Student: The binder covers a largely helical face of the cyanobacterial small ribosomal subunit protein bS20, where arginines lie among hydrophobic side chains.

The target sequence is: MANIKSAKKRIEVAERNRKRNVFFKSSVRTAIRRVNEALVAYDENKDADAVKAALSKVFSLIDRCVLKGIYHKNTAARYKSRANQRVKLRLTAS

The starting nanobody is: DVQLVESGGGLVQPGGSLRLSCAASGFYIFLYAMGWFRQAPGKEREFIGAISAFDGKTYYAISERGRFTISRDNSKNTLYLQMNSLRPEDTAVYYCAAVEFLDSRLPSAEDYDYWGQGTLVTVSS

This is the structural model for those sequences.
């Protein structure tokens, strides 16, 4: 009886975590796609503000994920630092 | 129009080495988590490893045996899989995959939205 109840609890927790991860993954995917689109457009329009705004949205979502315990704060800090570096290099190279 | 094109597959003898390439177009790979999978005939698709967006941190399934290494060259927009000490059991179609996500801890094929067509690796004497 205890094993059956514990197994049902694990299934419910795993399903709840999966649904939450799908939701946040979708939001993150959309924001990253917007950064890619802005960088591609930057080749012609040189609109650095659009790139920075798109990147700021990604950082906002990362911060929410840290607050909800989805990302560790050190992982998030590394991501944001590397993202800033690589985007800055792309913008200054052109 | 996101495209991934694998290359570098072929016939190799046991103990040999191959480097697979995955050329990406339509997106900048430094923005994406990218992974390598393989599928032998009649088997499930097997996760090999992945590399994270931006910082390039790698995550491997069982490759701590030290035979496979994932890398990328952002200037060529290309992902690589270096395979050493190949065995007949490594015979499979190898796929690269990508997704707009930050972390490389993505061992499920369902986590990836973009896939290449695959490149066949045959390890046989």
């Amino acid at each position: 009886m205890a094993n059956i109840k514990s197994a049902k609890k694990r299934i419910e927790v795993a399903e709840r975590n999966r649904k939450r991860n799908v939701f946040f993954k979708s939001s993150v995917r959309t924001a990253i796609r917007r950064v890619n689109e802005a960088l591609v457009a930057y080749d012609e329009n040189k609109d650095a503000d659009a790139v920075k705004a798109a990147l700021s949205k990604v950082f906002s979502l990362i911060d929410r994920c840290v607050l909800k315990g989805i990302y560790h704060k050190n992982t998030a800090a590394r991501y944001k630092s590397r993202a800033n570096q690589r985007v800055k290099l792309r913008l200054t190279a052109s | 129009d996101v495209q991934l094109v694998e290359s570098g597959g072929g016939l190799v003898q046991p103990g040999g080495s191959l480097r697979l390439s995955c050329a990406a177009s339509g997106f900048y790979i430094f923005l994406y988590a990218m992974g390598w999978f393989r599928q032998a005939p009649g088997k499930e698709r097997e996760f090999i490893g992945a590399i994270s967006a931006f910082d390039g941190k790698t995550y491997y399934a069982i490759s701590e045996r030290g035979r496979f290494t994932i890398s990328r060259d952002n200037s060529k927009n290309t992902l690589y899989l270096q395979m050493n000490s190949l065995r007949p059991e490594d015979t499979a179609v190898y796929y690269c995959a990508a997704v707009e996500f930050l972390d490389s801890r993505l061992p499920s094929a369902e986590d990836y939205d973009y896939w290449g067509q695959g490149t066949l690796v045959t390890v046989s004497s």

How do they meet?

Tutor: Numbering runs sequentially along each chain, with no antibody scheme. The binder's CDR1 loop lies by target N36 and L39, CDR2 by target R78 and A83, and CDR3 by target R29 and I32. All structures and binding effects here, however plausible, are computed rather than measured.

Student: In the first trial, would G26L+Y28D+E100L hurt the binder's grip?

Tutor: Yes, predicted binding is far weaker, so the starting design stays. Binder Y28 lay against target L39 and V40, and binder E100 formed a salt bridge with target R33. The variant cannot be placed reliably, so its contacts are unknown and no single substitution takes the blame.

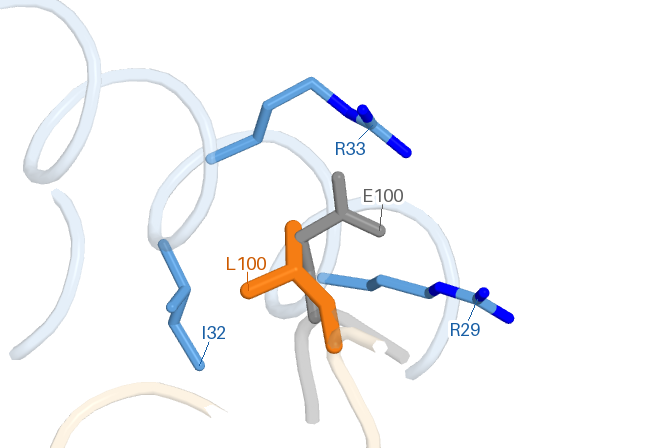
E100L beside target R29, I32 and R33, with the old side chain gray, the new one orange and target residues blue. Each close-up shows one of several predicted models, with close polar atoms joined by dashes; a bond that most other predictions lack is treated as absent in the text.

Student: Is binding preserved with F101G+S104A, in CDR3?

Tutor: Preserved and improved, by prediction, making this the best design so far. Glycine gives up the ring that rested on target K25 and V28, and binder D103 replaces D111 as the salt-bridge partner of target K25. Binder position 104 has no lasting contact either way. The loop may settle better, though either substitution could be responsible.

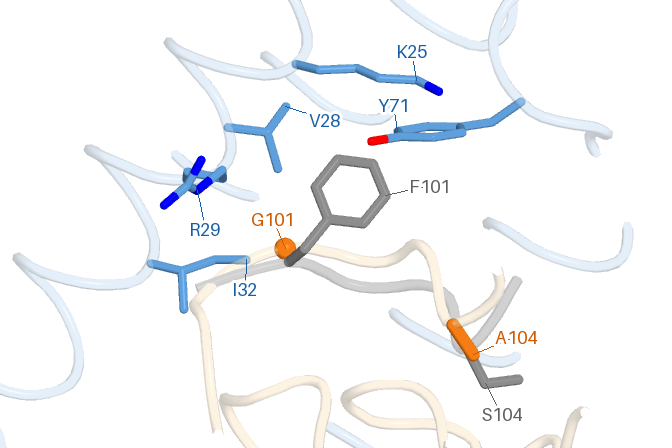
F101G+S104A with target K25, V28, R29 and I32.

Student: Does V99F strengthen the hold?

Tutor: No, predicted binding gets much weaker. Both side chains touch target R29, but binder E100 leaves target I32, and binder D103 loses target K25. The larger ring may displace its CDR3 neighbors.

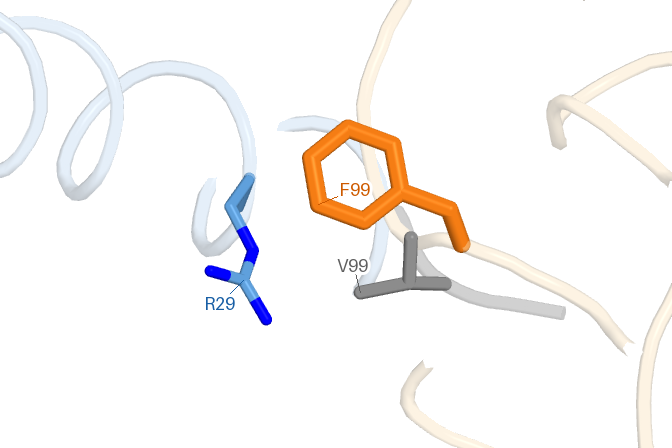
V99F beside target R29.

Student: Would Y28W+Y32F+G101S hurt the grip?

Tutor: Yes, it is expected to weaken binding. Binder W28 keeps target L39 but lacks the tyrosine's hydrogen bonds to target D43 and R90. Binder position 32 moves from target N36 to I32, as suits a ring without a hydroxyl, while binder S101 only grazes the surface. The lost polar contacts may contribute.

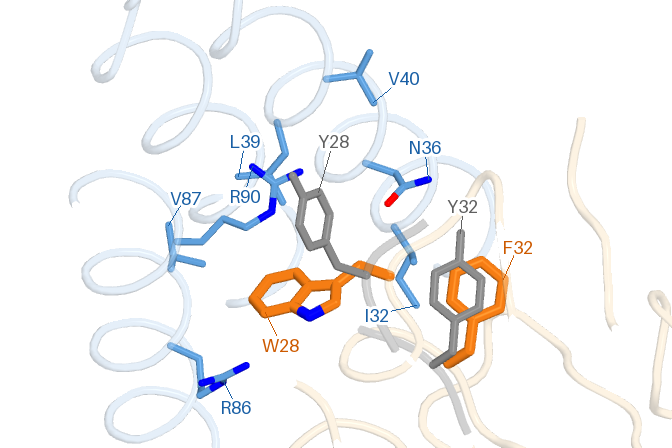
Y28W+Y32F with target I32, N36, L39 and R90.

Student: Is binding preserved with F30Y+E100Y?

Tutor: No, it is predicted to fall sharply. Binder Y30 keeps target R86 but loses the hydrophobic L39 and V87. Binder Y100 reaches target N36 but, being neutral, cannot keep the salt bridge to target R33. Either loss could matter.

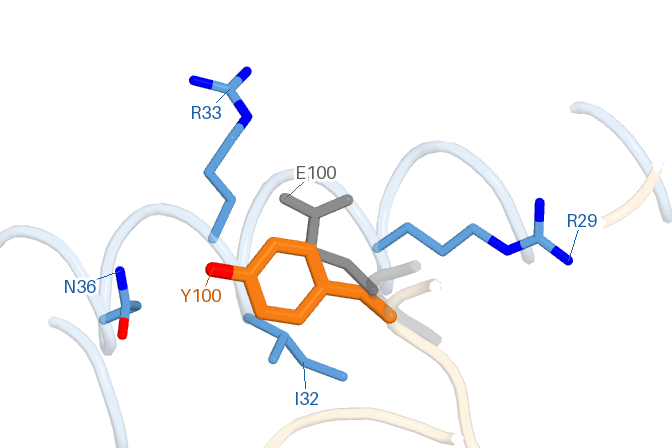
E100Y with target R29, I32, R33 and N36.

Student: Does G26N+L31I+D55E strengthen the hold?

Tutor: No, predicted binding stays roughly where it was, and these substitutions are not kept. Binder N26 gains a backbone hydrogen bond to target N36, binder I31 trades target V35 for L39, and binder E55 retains the salt bridge to target R78. The last two preserve their side-chain chemistry, which may explain the tolerance.

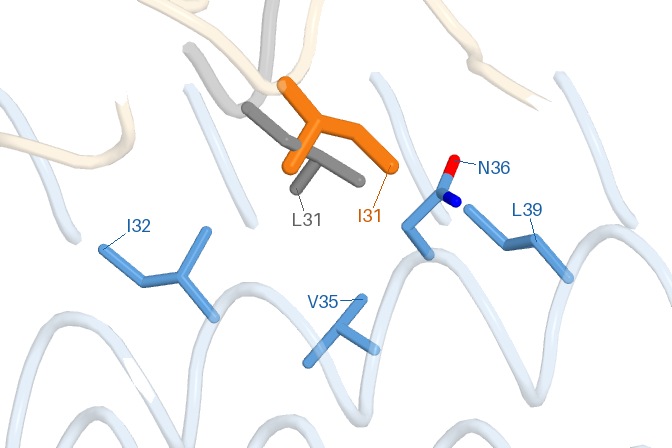
L31I with target V35, N36 and L39.

Student: Would A53I+L102M hurt the grip?

Tutor: Yes, modelled binding weakens. Binder I53 makes fuller contact with target Y79, but nearby binder D55 loses its salt bridge to target R78. Binder M102 loses target I62 and the backbone hydrogen bond to target Y79. Extra bulk in CDR2 apparently fails to repay these losses.

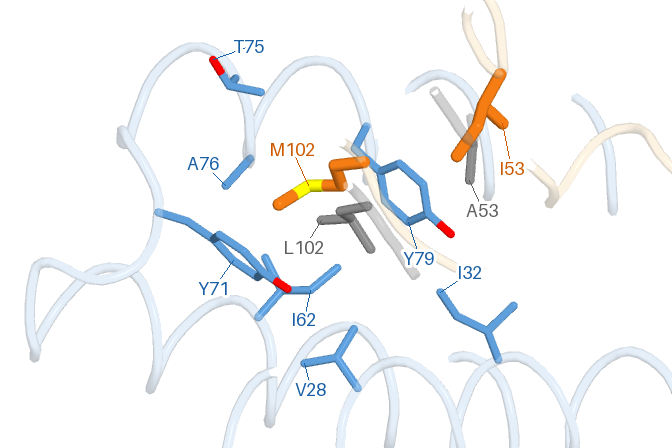
A53I+L102M with target I62, Y71 and Y79.

Student: Does binding survive F30E+F54L+Y114V?

Tutor: It is greatly reduced in the prediction. Binder E30 gains a salt bridge to target R86 but gives up target L39 and V87. The smaller binder L54 loses target I32, and binder V114 loses a faint contact with target R33. One new charge pair seems poor compensation for the hydrophobic contact surrendered.

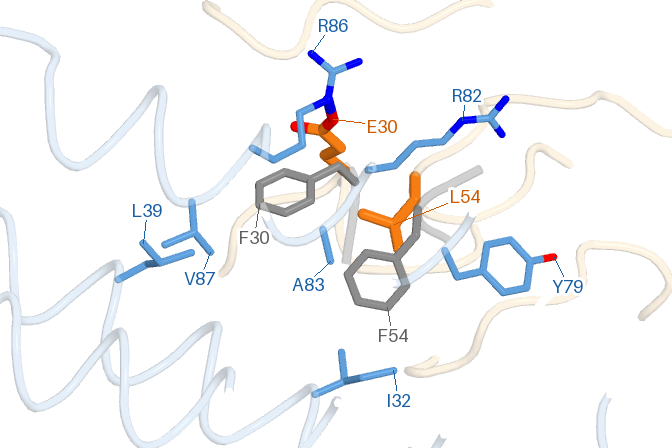
F30E+F54L with target I32, L39, A83, R86 and V87.

Student: Does Y32H+L102N tighten the hold?

Tutor: No, computed binding is far weaker, with no dependable placement of the binder. Binder Y32 had touched target N36, and binder L102 sat among target I62, Y71 and Y79. A polar asparagine plausibly suits that hydrophobic patch poorly, though its effect is not isolated.

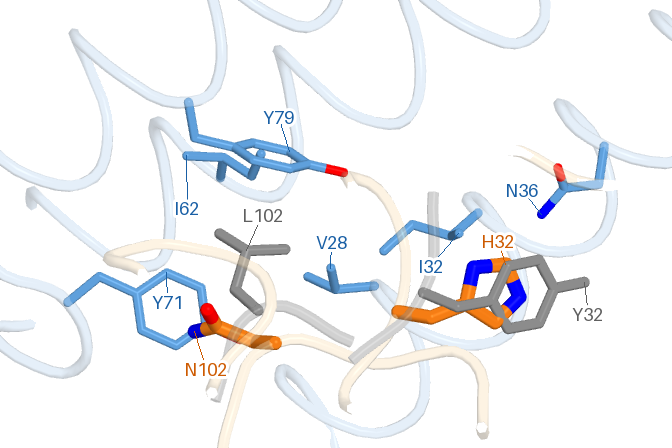
Y32H+L102N with target N36, I62, Y71 and Y79.

Student: Would F54D, in CDR2, hurt the grip?

Tutor: No, it is predicted to improve it, and it joins the best design so far. The ring lay against target I32 and A83; the aspartate takes over the salt bridge to target R78 from binder D55 and makes a backbone hydrogen bond to target R82. Binder L31 and A53 also engage target Y79. A small acid seems well suited to this arginine-rich stretch.

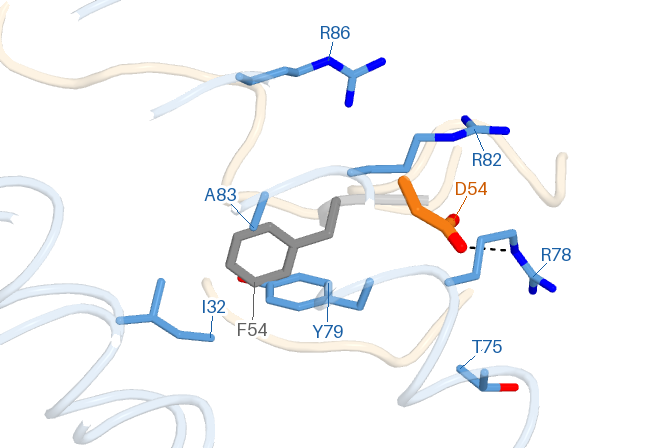
F54D with target I32, R78, Y79, R82 and A83.

Student: Is binding preserved with F27T+Y114D?

Tutor: No, a large drop is predicted. Binder T27 hydrogen-bonds to target N36, but binder G26 loses its backbone bond to that residue, and binder D114 finds no stable partner. Both original rings only brushed the target, so the contacts hardly explain the size of the drop.

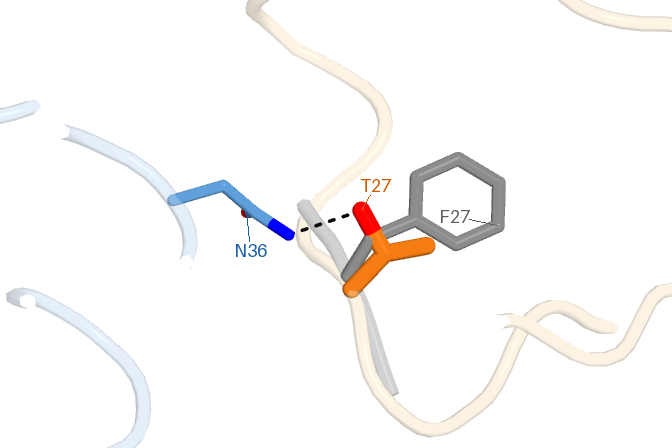
F27T beside target N36.

Student: Does D54F+D113T strengthen the hold?

Tutor: No, predicted binding gets much weaker. Binder F54 touches target Y79 but forfeits the salt bridge to target R78, and binder T113 forfeits the one to target R29. Removing acids that pair with this basic surface is the likely cost.

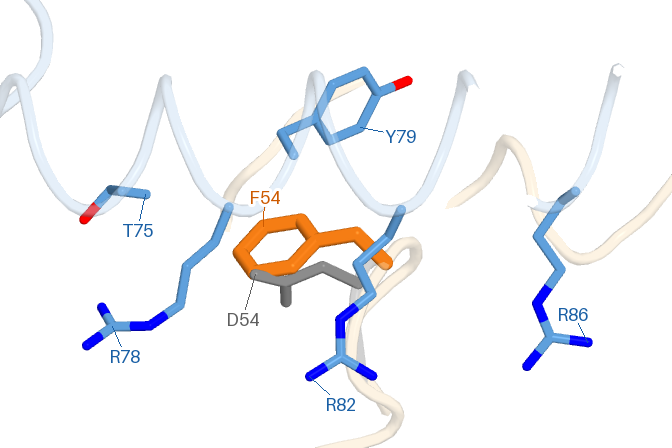
D54F with target R78, Y79 and R82.

Student: Would Y28R+G56R+G101L hurt the grip?

Tutor: Yes, severely, according to the prediction, which yields no trustworthy arrangement. Binder Y28 had contacted target L39 and R90, and binder G56 lay near target R78, so the new arginines may meet repulsion. Leucine might also crowd binder position 101, near target I32, but these effects cannot be separated.

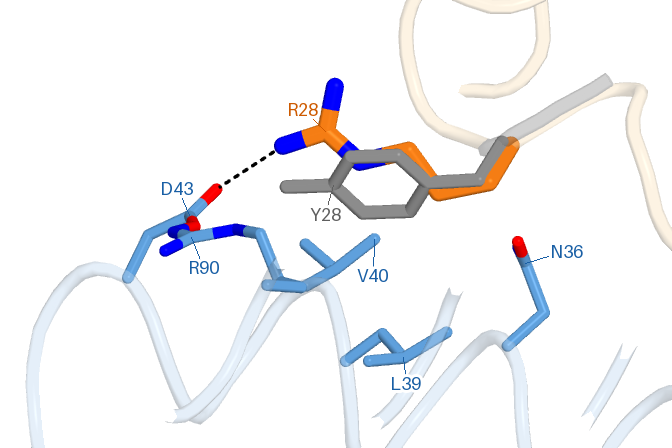
Y28R with target N36, L39, D43 and R90.

Student: Is binding preserved with F30Y alone?

Tutor: No, it is expected to be greatly reduced. Binder F30 rested on target R86 and V87; the tyrosine instead hydrogen-bonds to target R90. The binder shifts, and its Y28 loses target N36 and L39. One added hydroxyl appears enough to unseat CDR1.

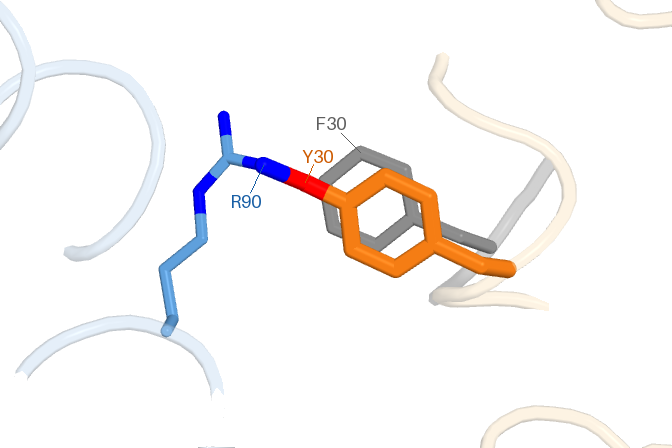
F30Y beside target R90, with the old binder laid onto the new pose.

Student: Does S52R+E100W+G101S strengthen the hold?

Tutor: Yes, predicted binding strengthens, and all three enter the best design so far. Binder W100 gives up the salt bridge to target R33 but spreads across target V28, R29, I32, I62, Y71 and Y79, hydrogen-bonding to the last. Binder R52, like the serine, has no persistent contact, and binder S101 only skims the target. The broad indole filling a hydrophobic patch is a tempting explanation, though this trial does not isolate it.

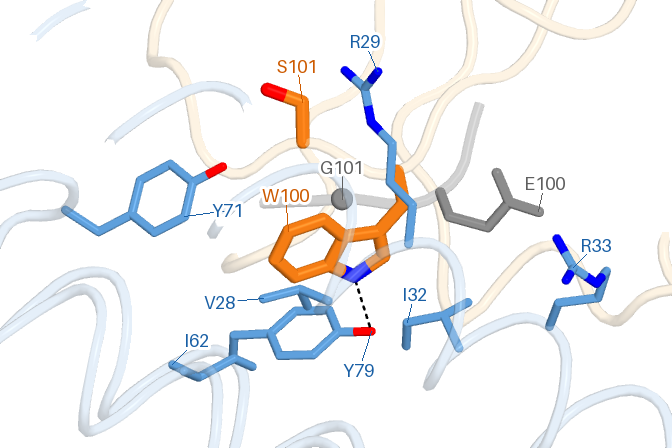
E100W+G101S with target V28, R29, I32, I62, Y71 and Y79.

Student: Would R52S+D54F+W100D hurt the grip?

Tutor: Yes, modelled binding is far weaker. Binder D100 forms salt bridges with target R29 and R33 but abandons target V28, I62, Y71 and Y79. Binder F54 loses the pairing with target R78, and binder S52 scarcely reaches target Y79. The new charge pairs apparently cannot cover the combined losses.

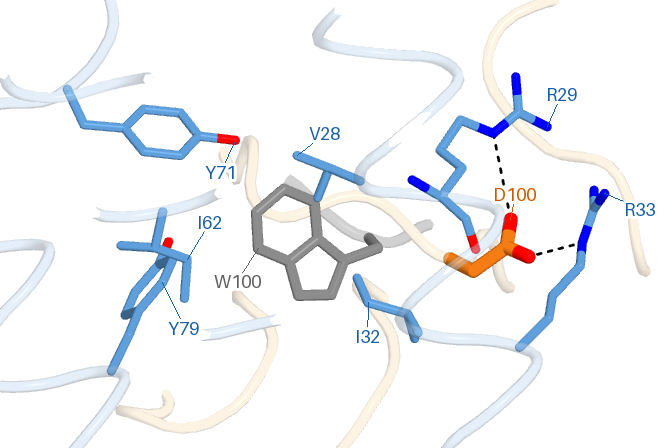
W100D with target R29, R33, I62, Y71 and Y79.

Student: Is binding preserved with D54Y?

Tutor: No, predicted binding falls steeply, and the binder's position becomes uncertain. The aspartate had a salt bridge to target R78 and a backbone hydrogen bond to target R82. Like phenylalanine, tyrosine is bulky and neutral, which suggests that charge, small size or both matter here.

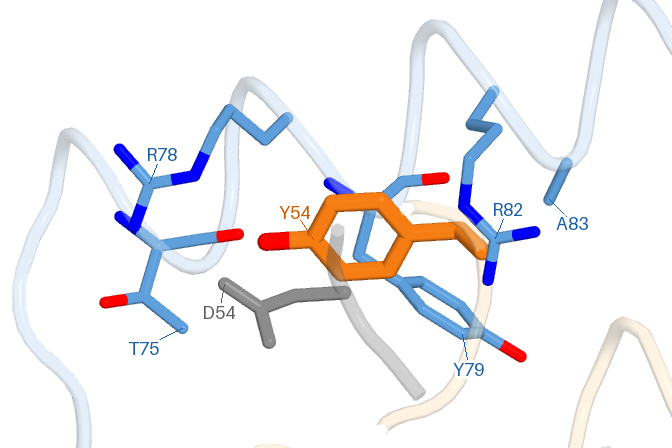
D54Y with target R78, Y79 and R82, the variant laid onto the earlier design's pose.

Student: Does S101G strengthen the hold?

Tutor: No, computed binding gets much weaker. Binder S101 only lightly touched target R29 and Y71, and glycine makes no lasting contact, so the contacts explain little. Glycine may leave the loop too flexible beside binder W100, although it served in earlier designs with E100.

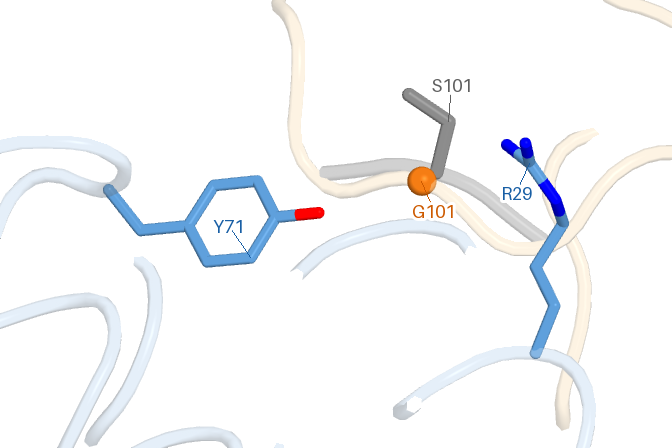
S101G with target R29 and Y71.

Student: Which design is best overall?

Tutor: The one carrying S52R+F54D+E100W+F101S+S104A relative to the start. It is predicted to bind far better than the starting nanobody, with a confidently modelled interface.

Its sequence is: DVQLVESGGGLVQPGGSLRLSCAASGFYIFLYAMGWFRQAPGKEREFIGAIRADDGKTYYAISERGRFTISRDNSKNTLYLQMNSLRPEDTAVYYCAAVWSLDARLPSAEDYDYWGQGTLVTVSS

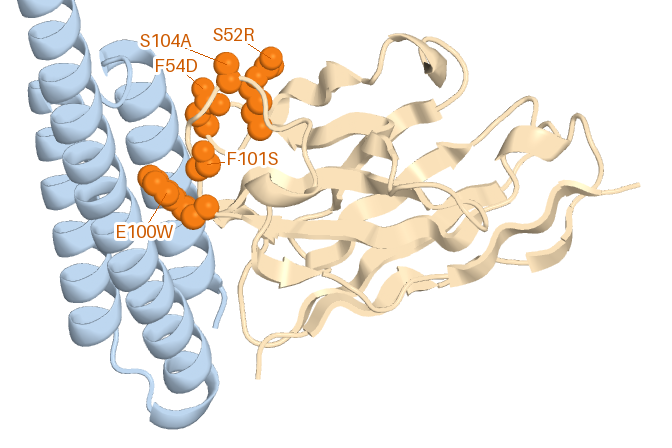
The whole final complex, with the target pale blue, the binder pale orange and side chains that differ from the start as orange spheres.

Student: What does this target want from a binder?

Tutor: In CDR3, the predictions favor large hydrophobic side chains, binder W100 and L102, over the patch around target Y71 and Y79, with serine rather than glycine between them. In CDR2, they favor a small acid at binder position 54, facing target R78. In CDR1, they favor keeping binder Y28 against target N36 and L39, and binder F30 against target R86 and V87.

They disfavor aromatic rings at binder position 54, phenylalanine at 99 and an added hydroxyl at 30. Less certainly, since those substitutions came in groups, they disfavor a polar residue at binder position 102, new arginines near the target's own, and salt bridges bought by giving up hydrophobic contact.